# A nanobody against an IS110 family transposase

How does a protein grip a surface that offers as much backbone as side chain? The site on this IS110 family transposase from Eubacteriales spans the ends of two helices, their adjoining loops and a short strand. Glycines and alanines leave peptide groups accessible, while charged side chains lie around them. A binder has to fit closely here and replace the hydrogen bonds that water would otherwise supply.

Target sequence: MYNAVGIDVSKGKSTVAVLQPAGVIIRKPFNVNHTSSELDELAKYIGSLEGETRVVLECTGRYHEPVVKTLSEAGLFVSAVNPHLIKNFGNNSIRKVKSDPADAKKIARYTLATKIKHVAKN

Starting nanobody (VHH) sequence: QVQLVESGGGLVQPGGSLRLSCVDSRSIVSSSFVNWYRQAPGKERELVAALTLKGNPYYADSVKGRFTISRDNAKNTVYLQMRDLKPEDTAVYYCNLKSRSSPYSQPWGQGTQVTVSS

Predicted complex (target, then binder):
Amino acid sequence: MYNAVGIDVSKGKSTVAVLQPAGVIIRKPFNVNHTSSELDELAKYIGSLEGETRVVLECTGRYHEPVVKTLSEAGLFVSAVNPHLIKNFGNNSIRKVKSDPADAKKIARYTLATKIKHVAKN
Amino acid sequence: QVQLVESGGGLVQPGGSLRLSCVDSRSIVSSSFVNWYRQAPGKERELVAALTLKGNPYYADSVKGRFTISRDNAKNTVYLQMRDLKPEDTAVYYCNLKSRSSPYSQPWGQGTQVTVSS
């Protein structure tokens, strides 16, 4: 069992969702600007979560690179995945909610449903 | 998996100092996000300090300025230097590691008891 951290990356900011096993949300989705101080605080928060923790985000041009770099350099397990895999996961729903918090939750749910290989850099 | 052994706890008077150690049998300290937690009787386990792989420390407000987290990669050891100890610091202290190469978190060890008695 593990915590799933889904990050919906945009230009200059991200929305973060954290789910416990069985999809339980332990904190409302929140925004993080891509400043060094806010990304360092995000790394602190994620690293302090009790238990096994996986961080997943979509590869979206180059906007995800500072997020992956900061979290990986902090010592966290981070995976950047192909957006098509996540897009297809959610398309089974009769209704699709489109918003940054919903996208972050979808990414986190994808992580709980699948095994993700490590993609982190030094 | 990785085996962590906490030590260095004991009985100390208020204002005293202790240095806790956490030794890692698998030598992953140098590649890990490191946490110290504590748990007092009847309370939930709480984060006390964390240290990123790059060496950025983080502290709970209740211990900031009094506790210092560090690591010695050559000895595969993590330390928590505690100064100006208060009765409120009485708890069992645990270390825990996260690795960027695996999502697995270690089982909790036995911890080390710190008792601050006036």

All structures and effects on binding described here come from computation, not experiment. Numbering runs sequentially along each chain and follows no antibody scheme. Substitutions are always in the binder, and each step is compared with the parent, the best design up to that point.

Initially, the binder's CDR1 and CDR2 loops meet the target's helix ends, while CDR3 reaches across to the strand. The framework also takes part: its Tyr37 hydrogen-bonds to the backbone of target Ser48, and its Arg45 forms a salt bridge with target Glu50.

1. Lys98Tyr on the binder sends predicted binding far below the parent's. In CDR3, Lys98 lies against target Gly47 and hydrogen-bonds to the backbone of Gly47, Leu49 and Gly51. An ammonium group suits the carbonyls exposed at the end of a helix, and a rigid, neutral phenol probably cannot serve them in the same way. The variant has no reliable bound pose, and the parent stays.

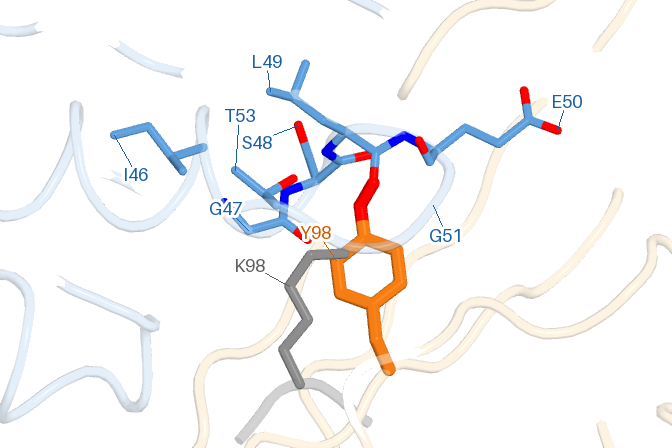
Lys98Tyr near target Gly47, Leu49 and Gly51, with the old side chain gray, the new one orange and target residues blue. The close-ups each come from a single predicted structure, whose polar contacts are dashed; the text goes by what most predictions agree on, which may be fewer bonds.

2. The model suggests that Ser105Lys leaves affinity lower than before. Ser105, in CDR3, rests against target Gly51 and Glu52. A lysine beside a glutamate looks attractive, but the variant cannot be placed with confidence, so there is no evidence of a salt bridge. The long, charged chain may fit this spot poorly. Serine is kept.

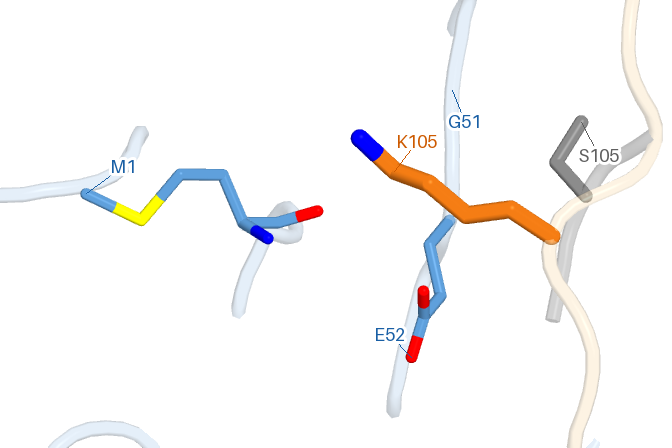
Ser105Lys, overlaid on the parent's pose, beside target Gly51 and Glu52.

3. The predicted affinity of Ile28Leu/Ser101Leu/Ser105Asn, set against the parent, comes out ahead. Position 28 in CDR1 has no consistent target contact before or after. In CDR3, Leu101 only grazes target Phe77 and His118, and Asn105 meets Gly51 and Glu52, both as the serines did. Binder Lys98 gains contact with target Thr53 and Leu76 but loses its hydrogen bond to Gly51, and binder Leu53 leaves target Glu73. These shifts do not clearly explain the gain or single out a substitution. All three are carried forward.

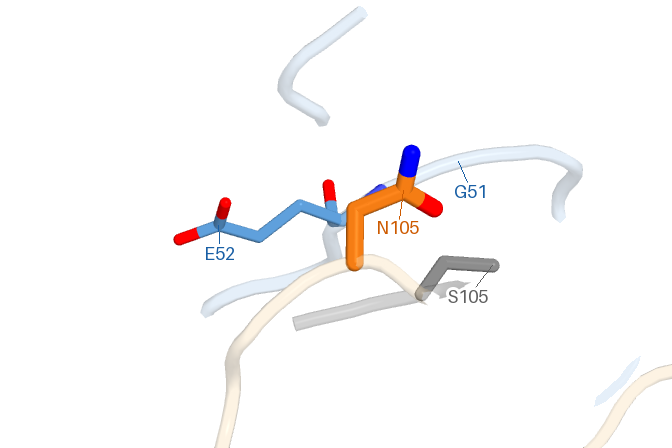
Ser105Asn beside target Gly51 and Glu52.

4. Pro103Arg is a large predicted loss for binding and is dropped. Pro103, in CDR3, nestles against target Arg54 and Phe77, whereas the variant has no dependable pose. Proline offers a compact nonpolar surface and restricts the loop's backbone. Arginine gives up both and would bring positive charge toward the target's own arginine, any of which could contribute.

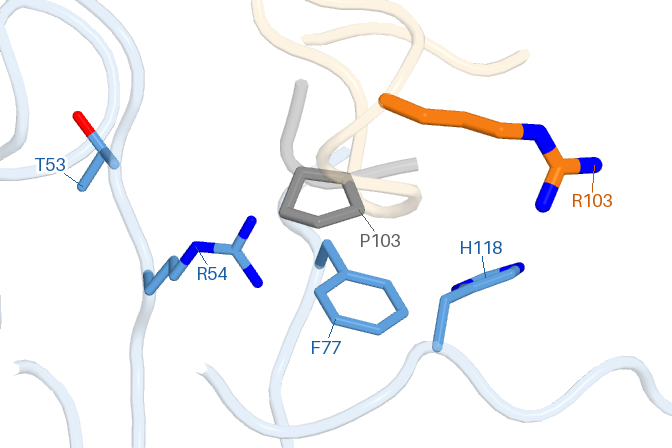
Pro103Arg, overlaid on the parent's pose, near target Thr53, Arg54 and Phe77.

5. Ser32Leu/Arg100Gly/Pro103Val yields a much looser binder in the model, with no settled pose, and is discarded. In the parent, CDR1 Ser32 only brushes target Ala74 and Gly75. CDR3 Arg100 lies along target Gly75 and Leu76, making a backbone hydrogen bond with Gly75. Glycine could keep that bond in principle, but adding it while removing Pro103 probably loosens the loop. The individual effects cannot be separated.

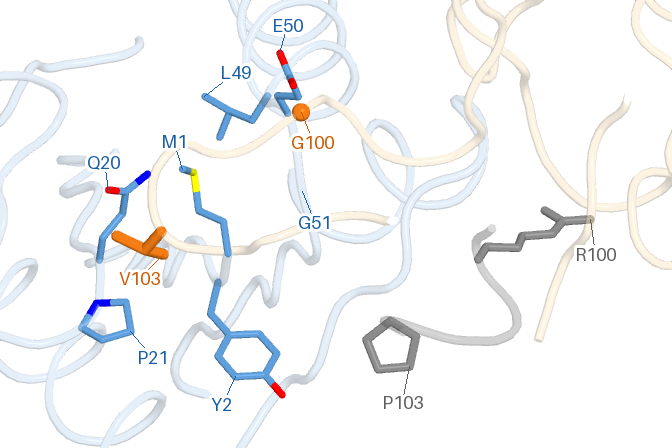
Arg100Gly and Pro103Val, overlaid on the parent's pose, with target Leu49, Glu50 and Gly51 among the residues drawn.

6. The Phe33Val variant is predicted to bind far less tightly than the parent. The CDR1 ring of Phe33 covers target Lys44, Gly47, Ala74, Gly75 and Leu76, bridging the two helix ends. Glycines let a flat ring approach the backbone closely. Valine is also hydrophobic, yet no convincing complex forms, which suggests that size and shape matter here. Phenylalanine stays.

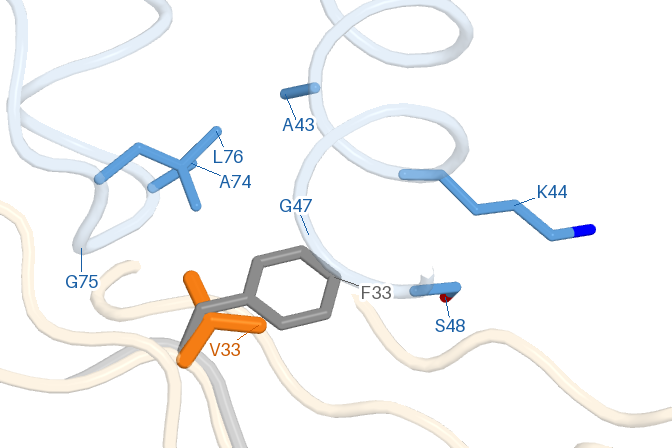
Phe33Val, overlaid on the parent's pose, among target Lys44, Gly47, Ala74, Gly75 and Leu76.

7. With Phe33Asp/Leu53Arg/Leu101Gln, predicted binding falls steeply, and the variant is set aside without a reliable pose. Aspartate would put a charge on the patch that Phe33 covers, a likely cost. Arginine replaces CDR2 Leu53, which touches target Ala74 and Gly75 and shares a backbone hydrogen bond with Ala74, while glutamine replaces the peripheral Leu101. Neither of these can be judged separately.

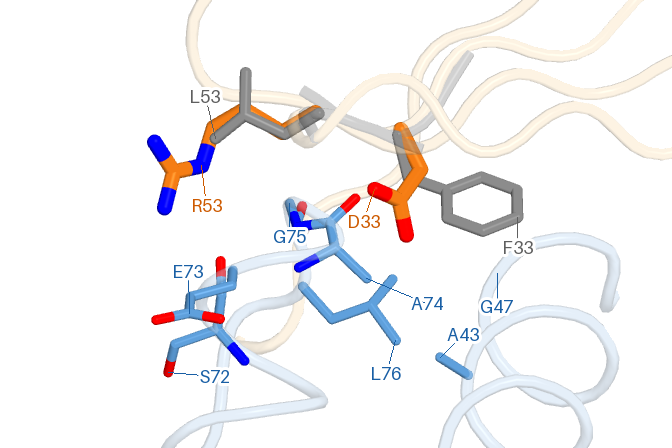
Phe33Asp and Leu53Arg, overlaid on the parent's pose, near target Gly47, Glu73, Ala74 and Gly75.

8. The model suggests that Leu53Ile/Lys98Ser/Tyr104Thr leaves affinity far lower than before, and the parent is retained. The variant's position on the target is uncertain. Serine is probably too short to reach the backbone of target Gly47 and Leu49 as Lys98 does, which would agree with step 1. However, isoleucine also adds branching next to target Ala74, and threonine removes a CDR3 ring that skims target Glu52 and Arg54.

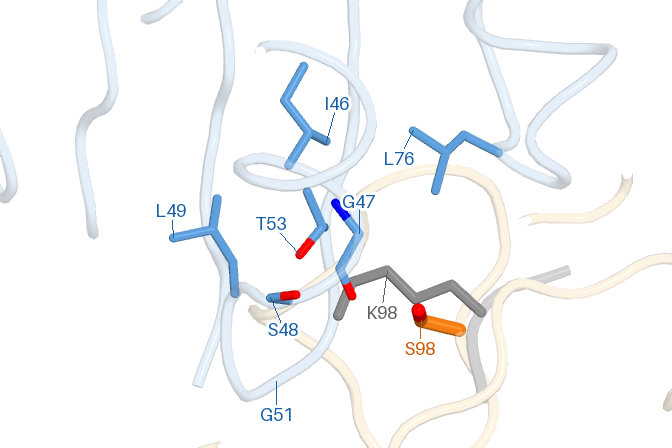
Lys98Ser, overlaid on the parent's pose, near target Gly47, Leu49, Thr53 and Leu76.

9. The computed affinity of Phe33Gln/Arg100Asn/Leu101Gln comes out far behind the parent's. Polar amides replace the Phe33 ring, the Arg100 chain along target Gly75 and Leu76, and the lightly engaged Leu101. No trustworthy pose emerges, and nothing is kept. Given step 6, loss of the ring is a plausible cause, though it is not isolated here.

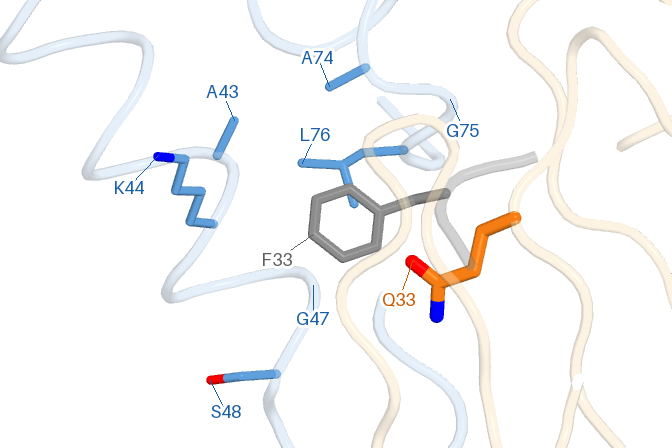
Phe33Gln among target Lys44, Gly47, Ala74 and Leu76.

10. Phe33Tyr/Leu53Val/Leu101Phe is a predicted loss for binding and is not adopted. Tyr33 keeps the ring's contacts with target Gly47, Ala74, Gly75 and Leu76 but loses Lys44. Val53 holds the backbone bond to target Ala74 while giving up Gly75, and Phe101 merely grazes target Phe77. Elsewhere, binder Lys98 loses its hydrogen bond to target Gly47 and its contact with Thr53, and binder Arg100 leaves target Leu76. Together, these conservative changes seem to erode the fit.

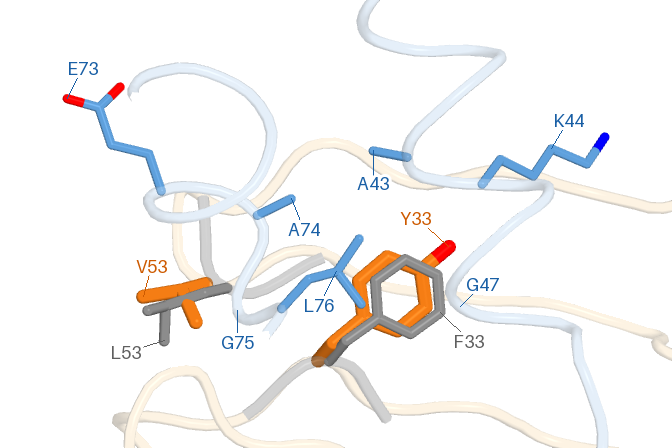
Phe33Tyr and Leu53Val near target Lys44, Gly47, Ala74 and Gly75.

11. Lys54Gly/Tyr58Arg/Arg100Leu yields a much weaker predicted binder, whose pose is unresolved, so the parent stands. In CDR2, glycine removes the salt bridge from Lys54 to target Glu73. Arginine replaces the Tyr58 ring lying against target Lys44, potentially setting like charges together. Leucine changes the CDR3 side chain along target Gly75 and Leu76. Any of these could be responsible.

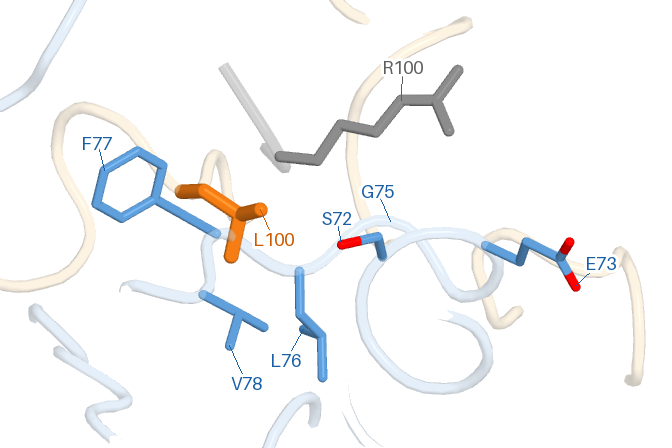
Arg100Leu, overlaid on the parent's pose, near target Gly75, Leu76 and Phe77.

12. The Phe33Tyr/Ser102Gly/Asn105Ser variant is expected to bind far less tightly than the parent and is rejected. It has no dependable pose, although Tyr33 allowed one in step 10 and Ser105 did so in the starting design. CDR3 Ser102 has only slight contact with target Phe77, so lost contacts there explain little. Glycine may make the loop too flexible, or the three changes may combine badly.

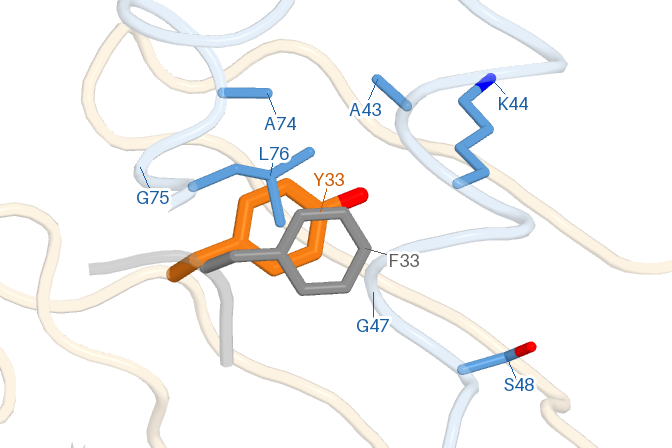
Phe33Tyr among target Lys44, Gly47, Ala74 and Leu76.

13. Phe33Gln/Arg100Gln/Tyr104Lys takes predicted binding sharply down, and the parent is unchanged. The ring between the target's helix ends is removed again, along with the arginine beside target Gly75 and the tyrosine near target Glu52 and Arg54. With no reliable pose, nothing shows that Lys104 finds the glutamate. The result fits a need for an aromatic at position 33 without proving it.

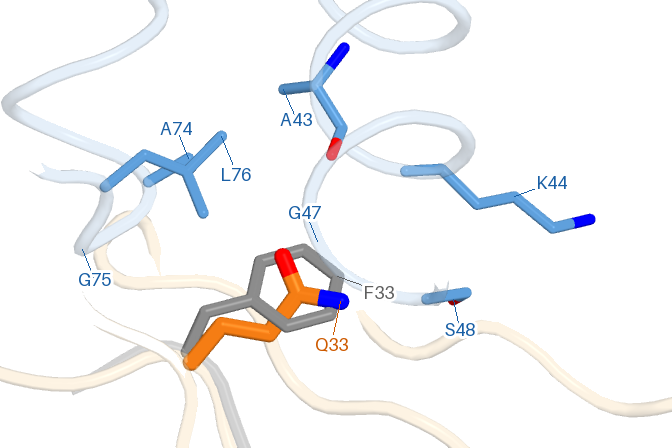
Phe33Gln, overlaid on the parent's pose, near target Gly47, Ala74, Gly75 and Leu76.

14. The model suggests that Phe33Gln/Lys98Tyr/Ser99Leu leaves affinity far below the parent's, and it goes no further. Phe33 and Lys98 both meet target Gly47 and Leu76, so this region loses its ring and its charged donor together, and the complex is poorly defined. Lys98Tyr was already very costly alone. Little can therefore be learned about CDR3 Ser99, which lightly touches target Gly75, Leu76 and Phe77.

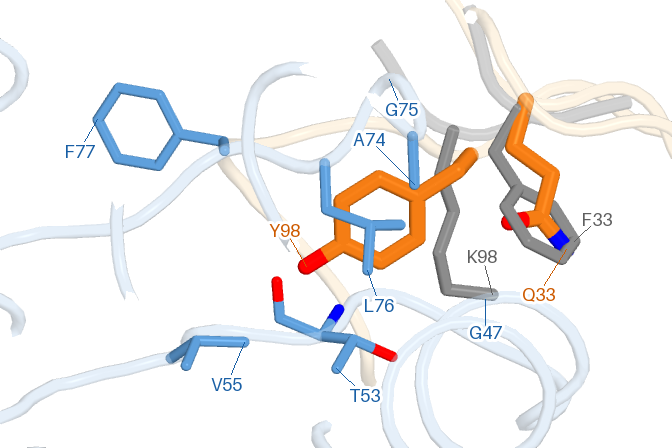
Lys98Tyr and Phe33Gln, overlaid on the parent's pose, near target Gly47, Thr53, Ala74 and Leu76.

15. The predicted affinity of Arg100Tyr comes out behind the parent's. Tyrosine still touches target Gly75 and reaches Phe77 and His118, but the backbone hydrogen bond to Gly75 and the contact with Leu76 disappear. Binder Pro103 loses target Phe77 and binder Asn105 loses target Gly51, although Lys98 regains its bond to Gly51. The ring appears to shift CDR3, showing how a side-chain change can cost a backbone interaction. Arginine is kept.

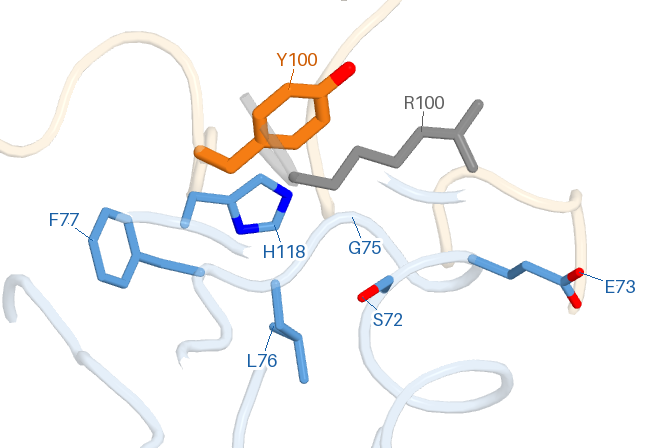
Arg100Tyr near target Gly75, Leu76, Phe77 and His118.

16. Leu53Met is a predicted gain for binding and becomes the parent. Methionine preserves the backbone hydrogen bond with target Ala74 and the contacts with Ala74 and Gly75, and it adds Glu73. In CDR3, Ser99 gains a backbone hydrogen bond with target Phe77. A flexible, unbranched side chain may let the binder settle more easily against this helix end.

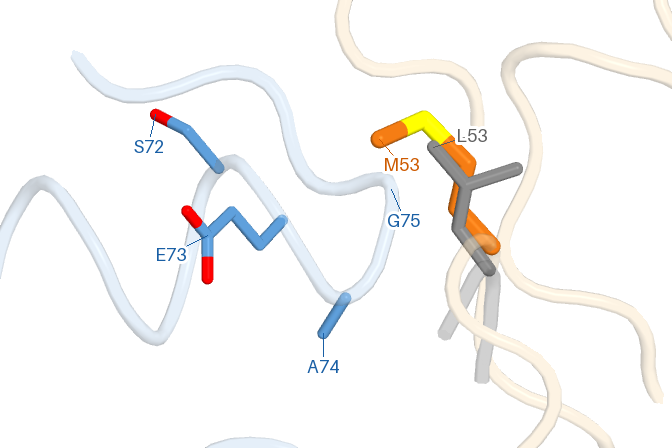
Leu53Met beside target Glu73, Ala74 and Gly75.

17. Ala50Val/Met53Ala/Asn56Ser, all in CDR2, yields a tighter predicted binder and is carried forward whole. Val50 only brushes target Lys44 and Ser48. Ala53 gives up target Glu73 and Gly75 but keeps its contact and backbone bond with Ala74. Ser56 hydrogen-bonds to target Asp40 and Lys44, where asparagine had no lasting contact; a hydroxyl can both donate and accept, which suits this pair. Binder Thr52 and the Pro57 backbone also engage Lys44, and Ser99 adds a backbone bond to target Gly75. In exchange, binder Lys54 and Tyr58 lose hydrogen bonds to the backbone of target Glu73 and Asp40, respectively, and Lys98 leaves target Thr53. The new network plausibly outweighs these losses, but no substitution can take sole credit.

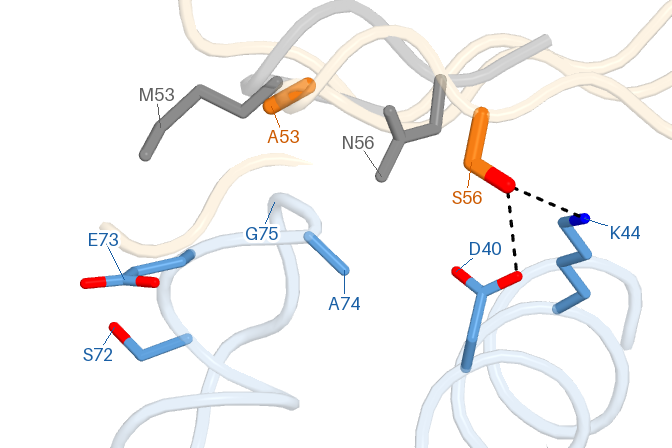
Met53Ala and Asn56Ser near target Asp40, Lys44, Glu73 and Ala74.

18. The Arg100Trp/Tyr104Ser/Asn105Gln variant is predicted to bind far less tightly than the parent and is dropped. Trp100 meets target Phe77, His118 and Lys121 but abandons Gly75 and its backbone bond, echoing the bond lost in step 15. Ser104 retains little of tyrosine's contact with target Glu52. Gln105 adds a hydrogen bond to the backbone of target Gly51, and Pro103 reaches Glu52. However, binder Lys98 loses its bond to target Gly47, while binder Tyr37 and Thr52 lose target Glu50 and Lys44, respectively. Peripheral gains apparently cannot repay central losses.

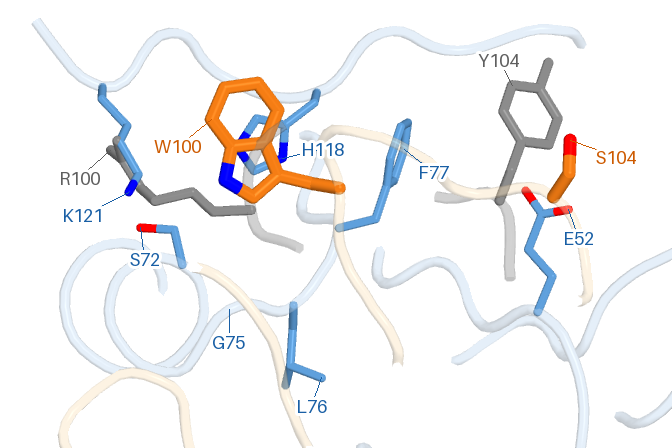
Arg100Trp and Tyr104Ser near target Glu52, Gly75, Phe77, His118 and Lys121.

19. With Pro57Arg/Leu101Ile/Pro103Gln, predicted binding is far down, and the parent is kept. Arg57 loses the backbone hydrogen bond that proline made to target Lys44, and the Ser56 bonds and the Thr52 contact with Lys44 vanish too. Gln103 only skims target Glu52, whereas proline met Arg54 and Phe77 and shared a backbone bond with Thr53. Ile101 remains peripheral. Binder Lys54 regains a backbone bond with target Glu73, and Arg100 adds target Ser72 and Leu76, evidently to little benefit. The prolines may hold their loops in shape, though their effects are confounded.

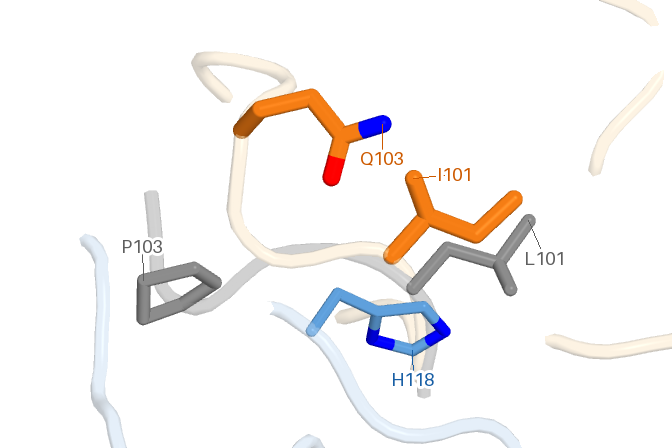
Pro103Gln and Leu101Ile, with the old binder overlaid on the new pose and target His118 drawn.

The best design overall comes from step 17 and differs from the start by Ile28Leu/Ala50Val/Leu53Ala/Asn56Ser/Ser101Leu/Ser105Asn. It is predicted to bind far better than the starting nanobody, and its interface is modelled with confidence.

Final sequence: QVQLVESGGGLVQPGGSLRLSCVDSRSLVSSSFVNWYRQAPGKERELVAVLTAKGSPYYADSVKGRFTISRDNAKNTVYLQMRDLKPEDTAVYYCNLKSRLSPYNQPWGQGTQVTVSS

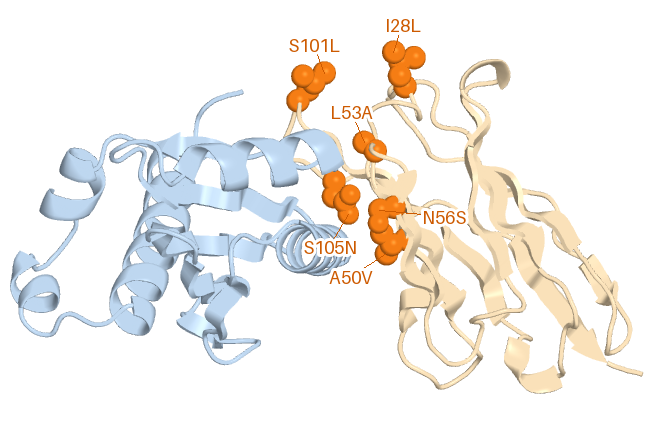
The final complex, with the target pale blue, the binder pale orange and side chains that differ from the start shown as orange spheres.

The predictions favor a binder that covers the target's helix ends and satisfies the exposed backbone around them. Phe33 supplies the flat, nonpolar ring over target Gly47, Ala74, Gly75 and Leu76, and Lys98 supplies a long, charged donor to the backbone of Gly47 and Leu49. In CDR3, Ser99 and Arg100 pair with the target backbone at Gly75 and Phe77, while compact Pro103 sits against Arg54 and Phe77. Binder Asn35, Tyr37 and Arg45 provide polar contacts to target Gly47, Ser48 and Glu50, though they were never varied.

In CDR2, the favored designs keep the backbone bond from position 53 to target Ala74. Methionine improves on leucine there in the model, and alanine serves alongside Val50 and Ser56. That small hydroxyl at position 56, with Pro57 beside it, engages target Asp40 and Lys44.

The predictions disfavor a small or polar residue at binder position 33, replacement of Lys98, a bulky aromatic at 100, and removal of Pro103 or probably Pro57, with some of this evidence coming only from combined substitutions. They also disfavor the positive charges tried at 103 and 105, despite the nearby target Glu52. Above all, they weigh against adding contacts at the rim at the expense of hydrogen bonds to the target's backbone.